# A helical minibinder against a DUF6593 protein

The starting design was a 66-residue minibinder whose two helices lay across the strands and adjoining loops of a DUF6593 domain-containing protein from Ceratobasidiaceae.

Target sequence: MTLVDGFYLIDETGSLTTTQFRDVEDRLTVRLDCTMSRPERAVVMLTVSGGTQSHLVSAPGRPDFHGTIAPDAVLDYGAKGIALGSVQFGRNAMLMDKYLRRSGMSSSSRKFIGSDGMEYKWQSIGDGNDWSLTNAAGYHVADYTRSDVLIPGRRTSCLAICGSWRHLSVEIIASLTIMRHISHHRL

Starting binder: EKALADMTDEEFEEYMEEEVEKKLKSLEKIYKENGEDDEEMESKLENRYEHFKEFFKKLRKYYKKN

Folding the sequences together gives this model.
């Protein structure tokens, strides 16, 4: 299995609510847009917005009857520091705690079932800013790295997704964002 | 503290090797916590070495496009 056909997505802002994940070869772009931000509730929408290989990604969004593009995922967070909330892929919603189930391992480790029916595990590494995704067989699927690349005073983050799992890019970005939210709010 | 686009090829190679080693050490810790034996772990780390090198090369190329 080669890694040359995977996605290397720059997280342009590092924000949990408002960013773009843009592939360095323009093969995929996924936007995060914050549509509500209140202490008691925050809503973040994920949309596949472009890229020459966006057709390889399982993306349930579609134009609604008003002609707007429906999001591919919705992250509907509960009150800060109290509850997680729900995640929606297409028409299917579930509680974030059921979607990302705690692992038996200590801190910042959770598992989800992908749309392909397979189990995946997020785990924080180092001091909690970096994340690693593995499948049930222990193969490396994706990693999220906070980079110290300085283009006048900016830090850049990157999500690398191995080629065999490109079809899960929306789910990988959504679950990563929830994991980072949990860590940031110490939930 | 030099941006990737401003590095010479030698500076970038040294930076990349150092950062890749950091990533491999982090993965090694995860694999040990998951109970991987040394042979399985070493094989997985060898496969990831090429992955991380390619990642940094593509990242540098991206930022050199200004």
């Amino acid at each position: 299995m080669t890694l040359v056909d995977g996605f290397y997505l720059i997280d342009e802002t590092g924000s949990l609510t408002t960013t773009q994940f843009r592939d360095v070869e323009d093969r995929l772009t996924v936007r995060l847009d914050c549509t509500m931000s209140r202490p008691e509730r925050a809503v973040v929408m994920l949309t596949v917005s472009g890229g020459t290989q966006s057709h390889l990604v399982s993306a349930p969004g579609r134009p609604d009857f008003h002609g707007t593009i429906a999001p591919d995922a919705v992250l509907d967070y509960g009150a800060k520091g109290i509850a997680l909330g729900s995640v929606q892929f297409g028409r299917n919603a579930m509680l974030m705690d059921k979607y990302l189930r705690r692992s038996g391992m200590s801190s910042s480790s959770r598992k989800f079932i992908g749309s392909d029916g397979m189990e995946y595990k997020w785990q924080s590494i180092g001091d909690g800013n970096d994340w690693s995704l593995t499948n049930a067989a222990g193969y490396h699927v994706a990693d999220y790295t906070r980079s110290d690349v300085l283009i006048p005073g900016r830090r850049t983050s990157c999500l690398a997704i191995c080629g065999s799992w490109r079809h899960l890019s929306v789910e990988i970005i959504a679950s990563l964002t929830i994991m980072r939210h949990i860590s940031h709010h110490r939930l | 503290e030099k941006a990737l686009a401003d590095m010479t090829d030698e500076e970038f190679e040294e930076y990349m090797e150092e950062e890749v080693e950091k990533k491999l050490k982090s993965l090694e810790k995860i694999y040990k916590e998951n109970g991987e034996d040394d042979e399985e772990m070493e094989s997985k780390l060898e496969n990831r070495y090429e992955h991380f090198k390619e990642f940094f090369k593509k990242l540098r190329k991206y930022y050199k496009k200004n």

In the binder's first helix, K23 hydrogen-bonded to target T145, while S26 and I30 rested on target I125. The second helix ran from target H140 past Y8 to a largely nonpolar patch around I10, V24 and I151. All structures and outcomes here were computed predictions, not measurements.

## 1. N47F, R48E and K65Y

In the binder's second helix, N47 grazed target L3, R48 hydrogen-bonded to target H140, and K65 had no steady partner. With these changes, the complex was predicted to form about as readily, and the starting sequence remained the working design. F47 packed against L3, while E48 stayed against H140 without the hydrogen bond, so gains and losses may have cancelled.

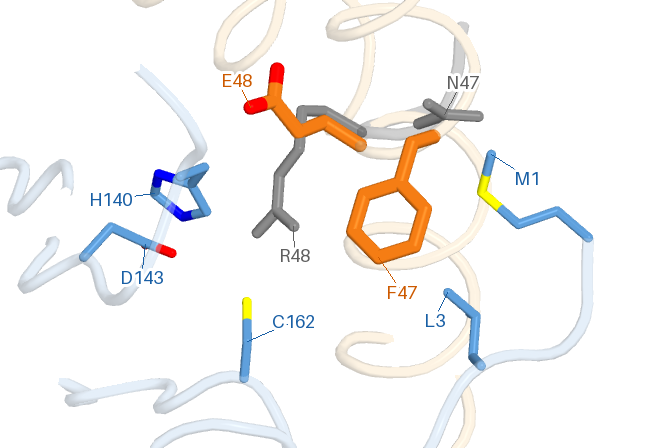
R48E and N47F near target L3 and H140, with old side chains in gray, new ones in orange and target residues in blue. Here and below, any dashes link polar atoms that lie close in one sampled model; a bond that most other predictions lack is treated as absent in the text.

## 2. H51Q

Binder H51, midway along the second helix, lay against target L3 and Y8. The glutamine variant was modelled as an equally good binder and was not kept. Q51 retained L3 and exchanged Y8 for target H140, apparently an even trade.

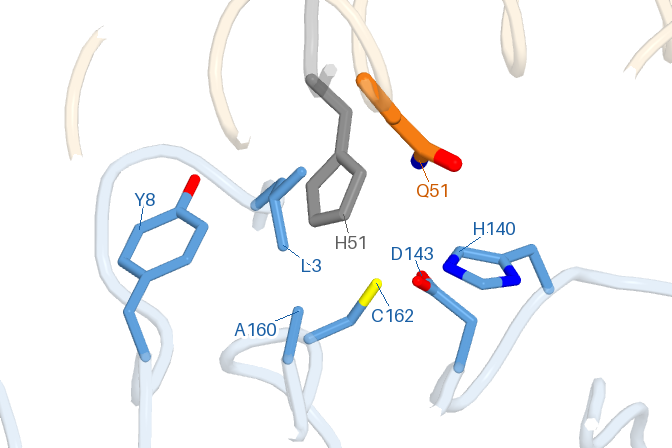
H51Q among target L3, Y8 and H140.

## 3. K23Y, F55M and Y63F

Binder K23 met target T145, while in the second helix F55 touched target Y8 and C158, and Y63 touched target V149, I151 and T156. Predicted affinity was higher, and this variant became the working design.

Y23 lay against target I125 and T145 and hydrogen-bonded to target D143, using both its ring and its polar tip. M55 kept the old partners, and F63 settled against target I10, L150 and I151. Better packing plausibly helped, though no single change could be credited.

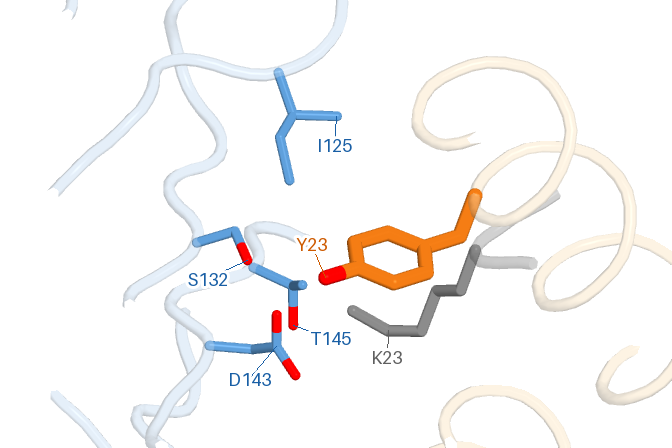
K23Y beside target I125, D143 and T145.

## 4. Y23L, N34T and R48Y

Binder Y23 spanned target I125, D143 and T145; N34, in the first helix, brushed target K121 and Q123; and R48 engaged target H140 and formed a salt bridge with D143. The variant was expected to bind far more weakly than the working design and was dropped. It had no reliably modelled position on the target. Removing the side chains that bonded to D143 was one possible cause.

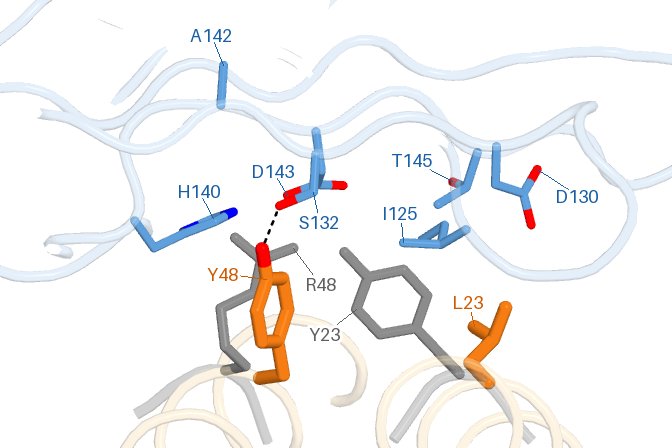
R48Y and Y23L with target I125, H140, D143 and T145.

## 5. Y62N

Binder Y62, late in the second helix, rested on target V24. With asparagine there, predicted binding was severely compromised, and tyrosine stayed. No dependable complex emerged, but this lone change suggested that a short, polar amide could not replace a broad ring against a nonpolar surface.

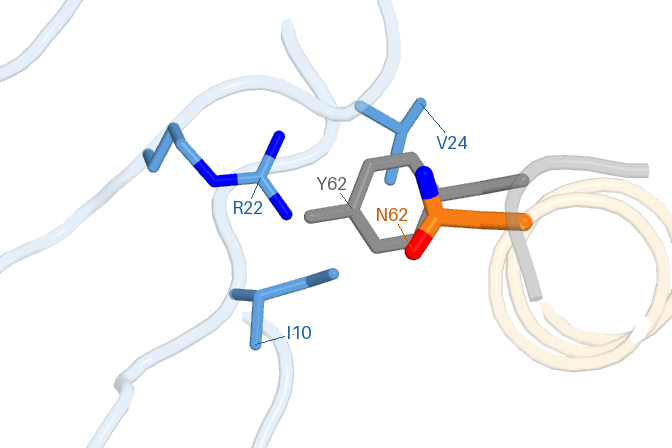
Y62N with target I10, R22 and V24.

## 6. N47E and M55V

Binder N47 had no lasting target contact, and M55 touched target Y8 and C158. Together the changes made the binder bind better in the prediction, and both were carried forward. E47 remained free of the target, V55 packed against Y8, and new hydrogen bonds joined binder Y31 to target H140 and binder Y62 to target R22. The compact valine may have let the helices reseat, although a contribution from E47 could not be excluded.

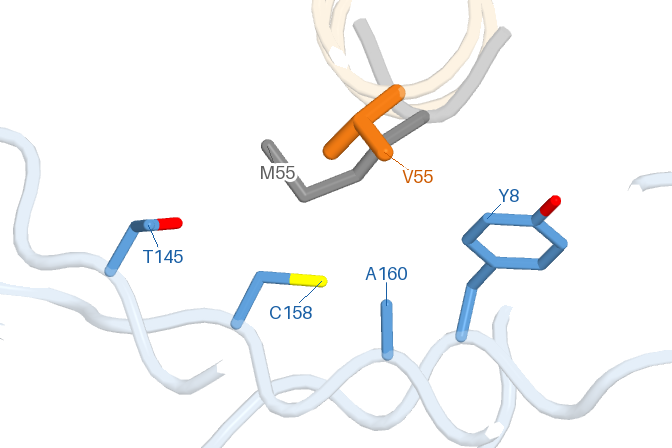
M55V near target Y8 and C158.

## 7. R48L, V55M and F63W

Binder R48 met target H140 and D143, V55 met target Y8, and F63 met target I10, L150 and I151. The altered complex was predicted to form far less readily, so the working design stood. No trustworthy arrangement was found. The loss of arginine's salt bridge or crowding by tryptophan could have contributed, as could the return to methionine.

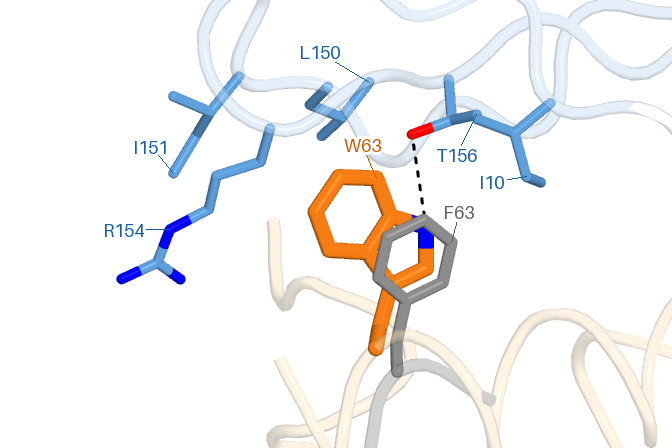
F63W with target I10, L150 and I151.

## 8. Y15F, E50R and F63L

Binder Y15, in the first helix, touched target V149; E50, in the second, had no steady partner; and F63 lay against target I10, L150 and I151. This variant was computed to be much the weaker binder and was discarded. Its placement was too uncertain to interpret, though leucine may have covered the nonpolar patch less fully than a ring.

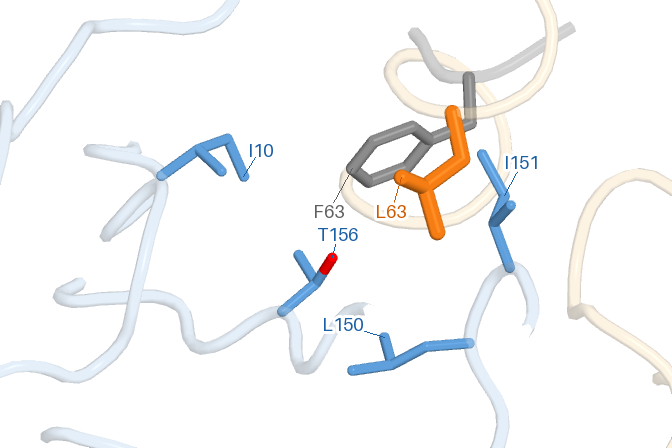
F63L with target I10, L150, I151 and T156.

## 9. I30V

Binder I30, in the first helix, sat on target Q123 and I125. Modelled affinity was higher with valine, which entered the working design. V30 kept the same partners, binder N34 gained a hydrogen bond to Q123, and some contacts of the binder's opening loop were lost. Trimming a carbon may have allowed this end of the helix a closer fit.

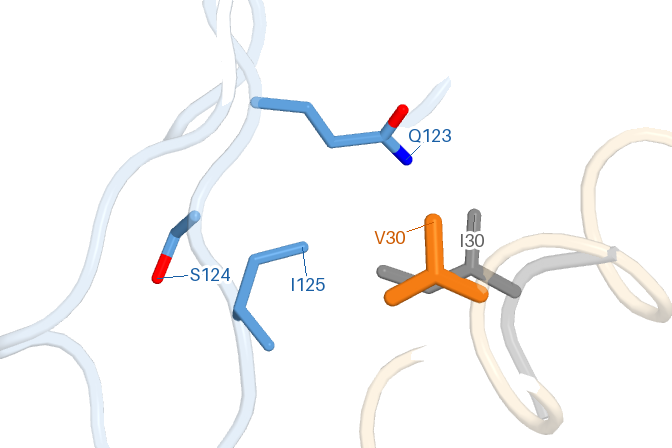
I30V beside target Q123 and I125.

## 10. K2R, E54F and K58E

Binder K2, in the opening loop, and E54, in the second helix, lacked steady partners, whereas K58 formed a salt bridge with target E25. The variant was predicted to bind more weakly and was set aside. R2 skimmed target V149 and L150, and F54 packed against target M1 and Y8, but E58 put a negative charge beside E25. Repulsion probably outweighed the added packing.

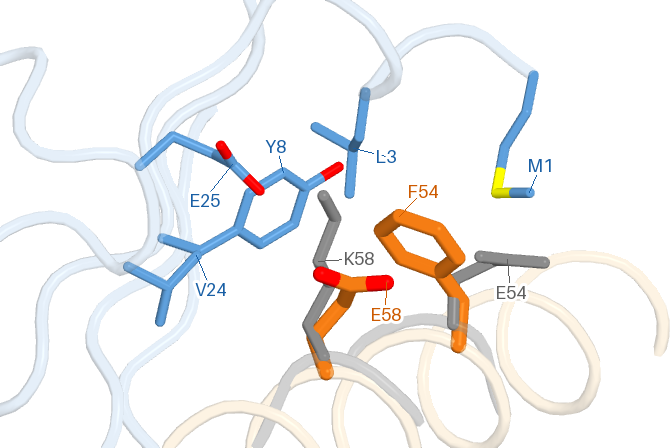
K58E and E54F near target M1, Y8 and E25.

## 11. N34D and F56W

Binder N34 hydrogen-bonded to target Q123, and F56, in the second helix, made no persistent target contact. Once both were changed, expected binding was badly impaired, and neither change was kept. D34 retained Q123 and added a salt bridge to target K121, while W56 reached target V149. Binder Y23 lost target D130 and binder F52 lost target T145, hinting at a shifted fit, but the contacts did not explain so large a decline.

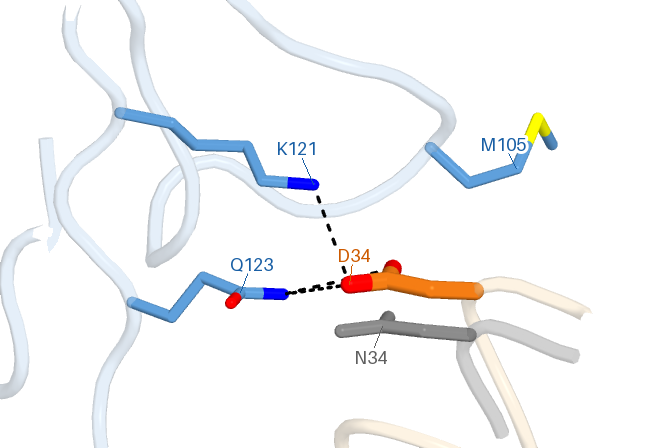
N34D beside target K121 and Q123.

## 12. K2E and L4I

In the binder's opening loop, K2 had no regular partner and L4 lay on target V149. The changes made no appreciable difference to predicted binding and were not adopted. E2 stayed unengaged and I4 only grazed target L150, suggesting that this loop's exact packing mattered little.

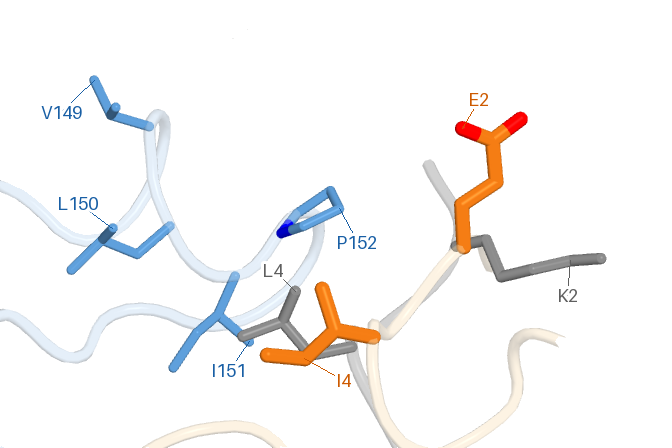
L4I and K2E along target V149 to P152.

## 13. F63Y

Binder F63 now rested on target I151 and T156. With tyrosine restored, the complex was expected to form about as readily, and phenylalanine stayed. Y63 kept both partners and hydrogen-bonded to T156. That bond may merely have repaid the cost of removing the hydroxyl from water.

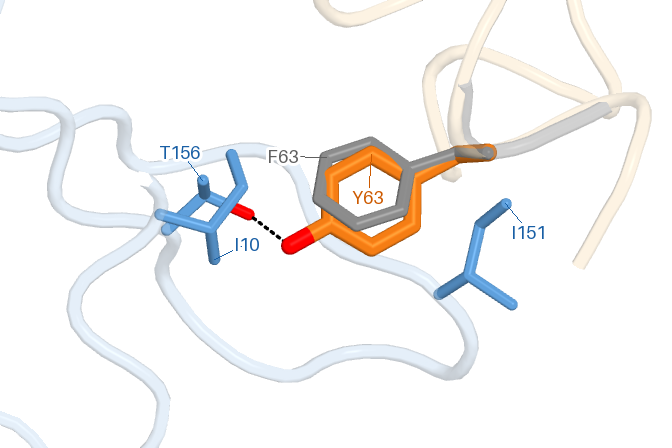
F63Y beside target I151 and T156.

## 14. E14A and F52Q

Binder E14, in the first helix, had no stable target contact, while F52, in the second, pressed against target D143 and T145. The variant was predicted to be the stronger binder and became the working design. A14 remained unengaged, Q52 only brushed the old partners, and binder R48 lost its salt bridge to D143. These contacts did not explain the gain, although an amide might suit that polar spot better than a phenyl ring, and alanine generally favors helices.

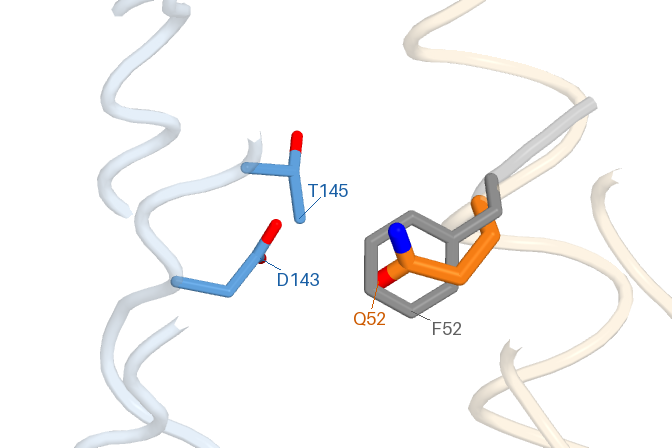
F52Q beside target D143 and T145.

## 15. N34D, H51F and V55M

Binder N34 hydrogen-bonded to target Q123, H51 touched target H140 and hydrogen-bonded to target D143, and V55 lay on target Y8 and C158. Computed affinity was far lower, and the variant was dropped.

D34 again paired with target K121, M55 kept valine's partners, and F51 exchanged its polar bond for packing against target Y8, A160 and C162. Binder V30 lost target I125. N34D and V55M had each accompanied a large decline before, which cast suspicion on both without isolating either.

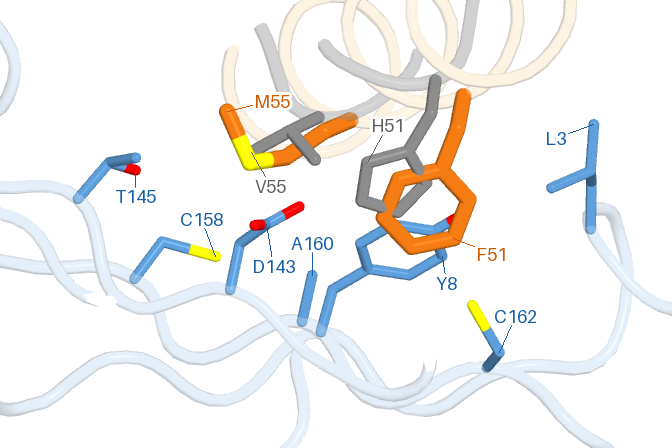
H51F and V55M near target Y8, D143, C158 and C162.

## 16. Y15F and S26D

In the binder's first helix, Y15 touched target V149 and S26 skimmed target I125 and G126. The variant and the working design were predicted to bind about equally, so nothing was carried forward. F15 loosened against V149, while D26 packed against G126. This tolerance of Y15F pointed toward F63L or E50R as the cause of the decline in variant 8.

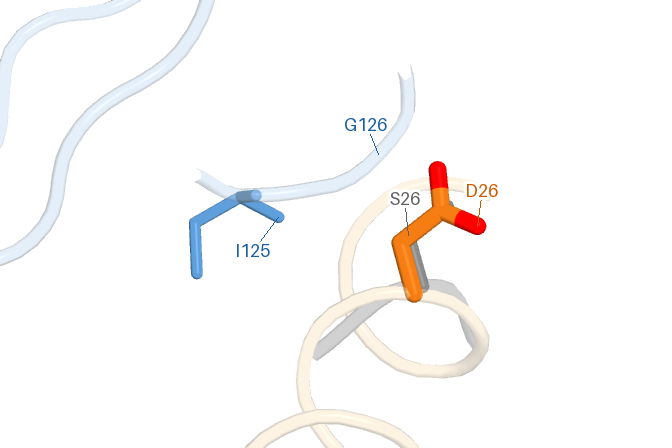
S26D beside target I125 and G126.

## 17. Q52Y and K58Y

Binder Q52 lightly met target D143 and T145, and K58 lay on target Y8 while pairing with target E25. With both tyrosines in place, modelled binding was greatly weakened, and the working design stood. Y52 packed against T145, and Y58 touched Y8 and target V24 and hydrogen-bonded to E25. Losing the salt bridge may have hurt, and the added bulk may have displaced the first helix, where binder Y23 and N34 lost contacts.

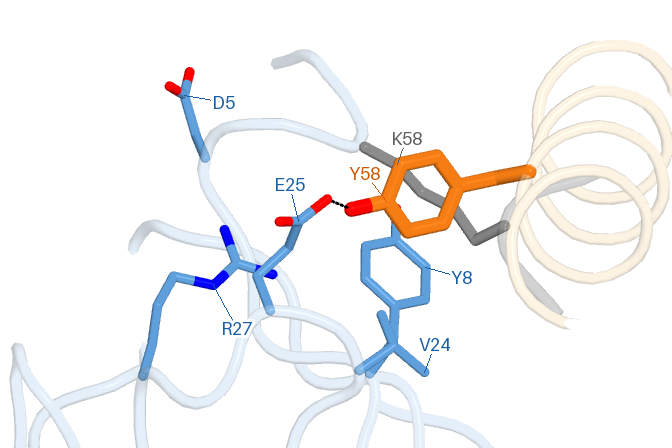
K58Y among target Y8, V24 and E25.

## The final design and what the target favored

The best design was variant 14, which carried E14A, K23Y, I30V, N47E, F52Q, F55V and Y63F relative to the start. It was predicted to bind far better than the starting design, with a confidently modelled interface.

Final binder: EKALADMTDEEFEAYMEEEVEKYLKSLEKVYKENGEDDEEMESKLEERYEHQKEVFKKLRKYFKKN

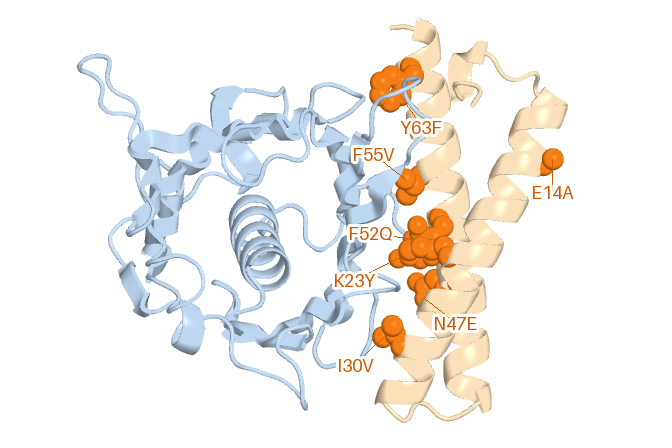
The whole final complex, with the target in pale blue, the binder in pale orange and side chains that differ from the start as orange spheres.

The predictions favored aromatic rings at binder positions 62 and 63, which joined L59 in covering the nonpolar patch of target I10, V24, L150 and I151. The evidence was clearest for Y62. Position 63 accepted phenylalanine or tyrosine, whereas leucine and tryptophan appeared only in combinations that fared far worse. The favored designs also placed binder Y23 across target I125 and T145, with compact valines at binder 30, facing target Q123 and I125, and at binder 55, facing target Y8 and C158. Of these three, only the gain at 30 was isolated.

Among the binder's polar residues, the predictions favored keeping K58 opposite target E25 and a neutral N34 beside target Q123. Binder R48, H51 and Q52 faced the polar area around target H140 and D143, although positions 48 and 51 tolerated other polar residues early on. The changes to avoid were a small amide at 62 and, on the weaker evidence of combined changes, an acid at 34 or 58 or a hydrophobic replacement at 48. Added bulk and extra contacts did not reliably raise predicted affinity.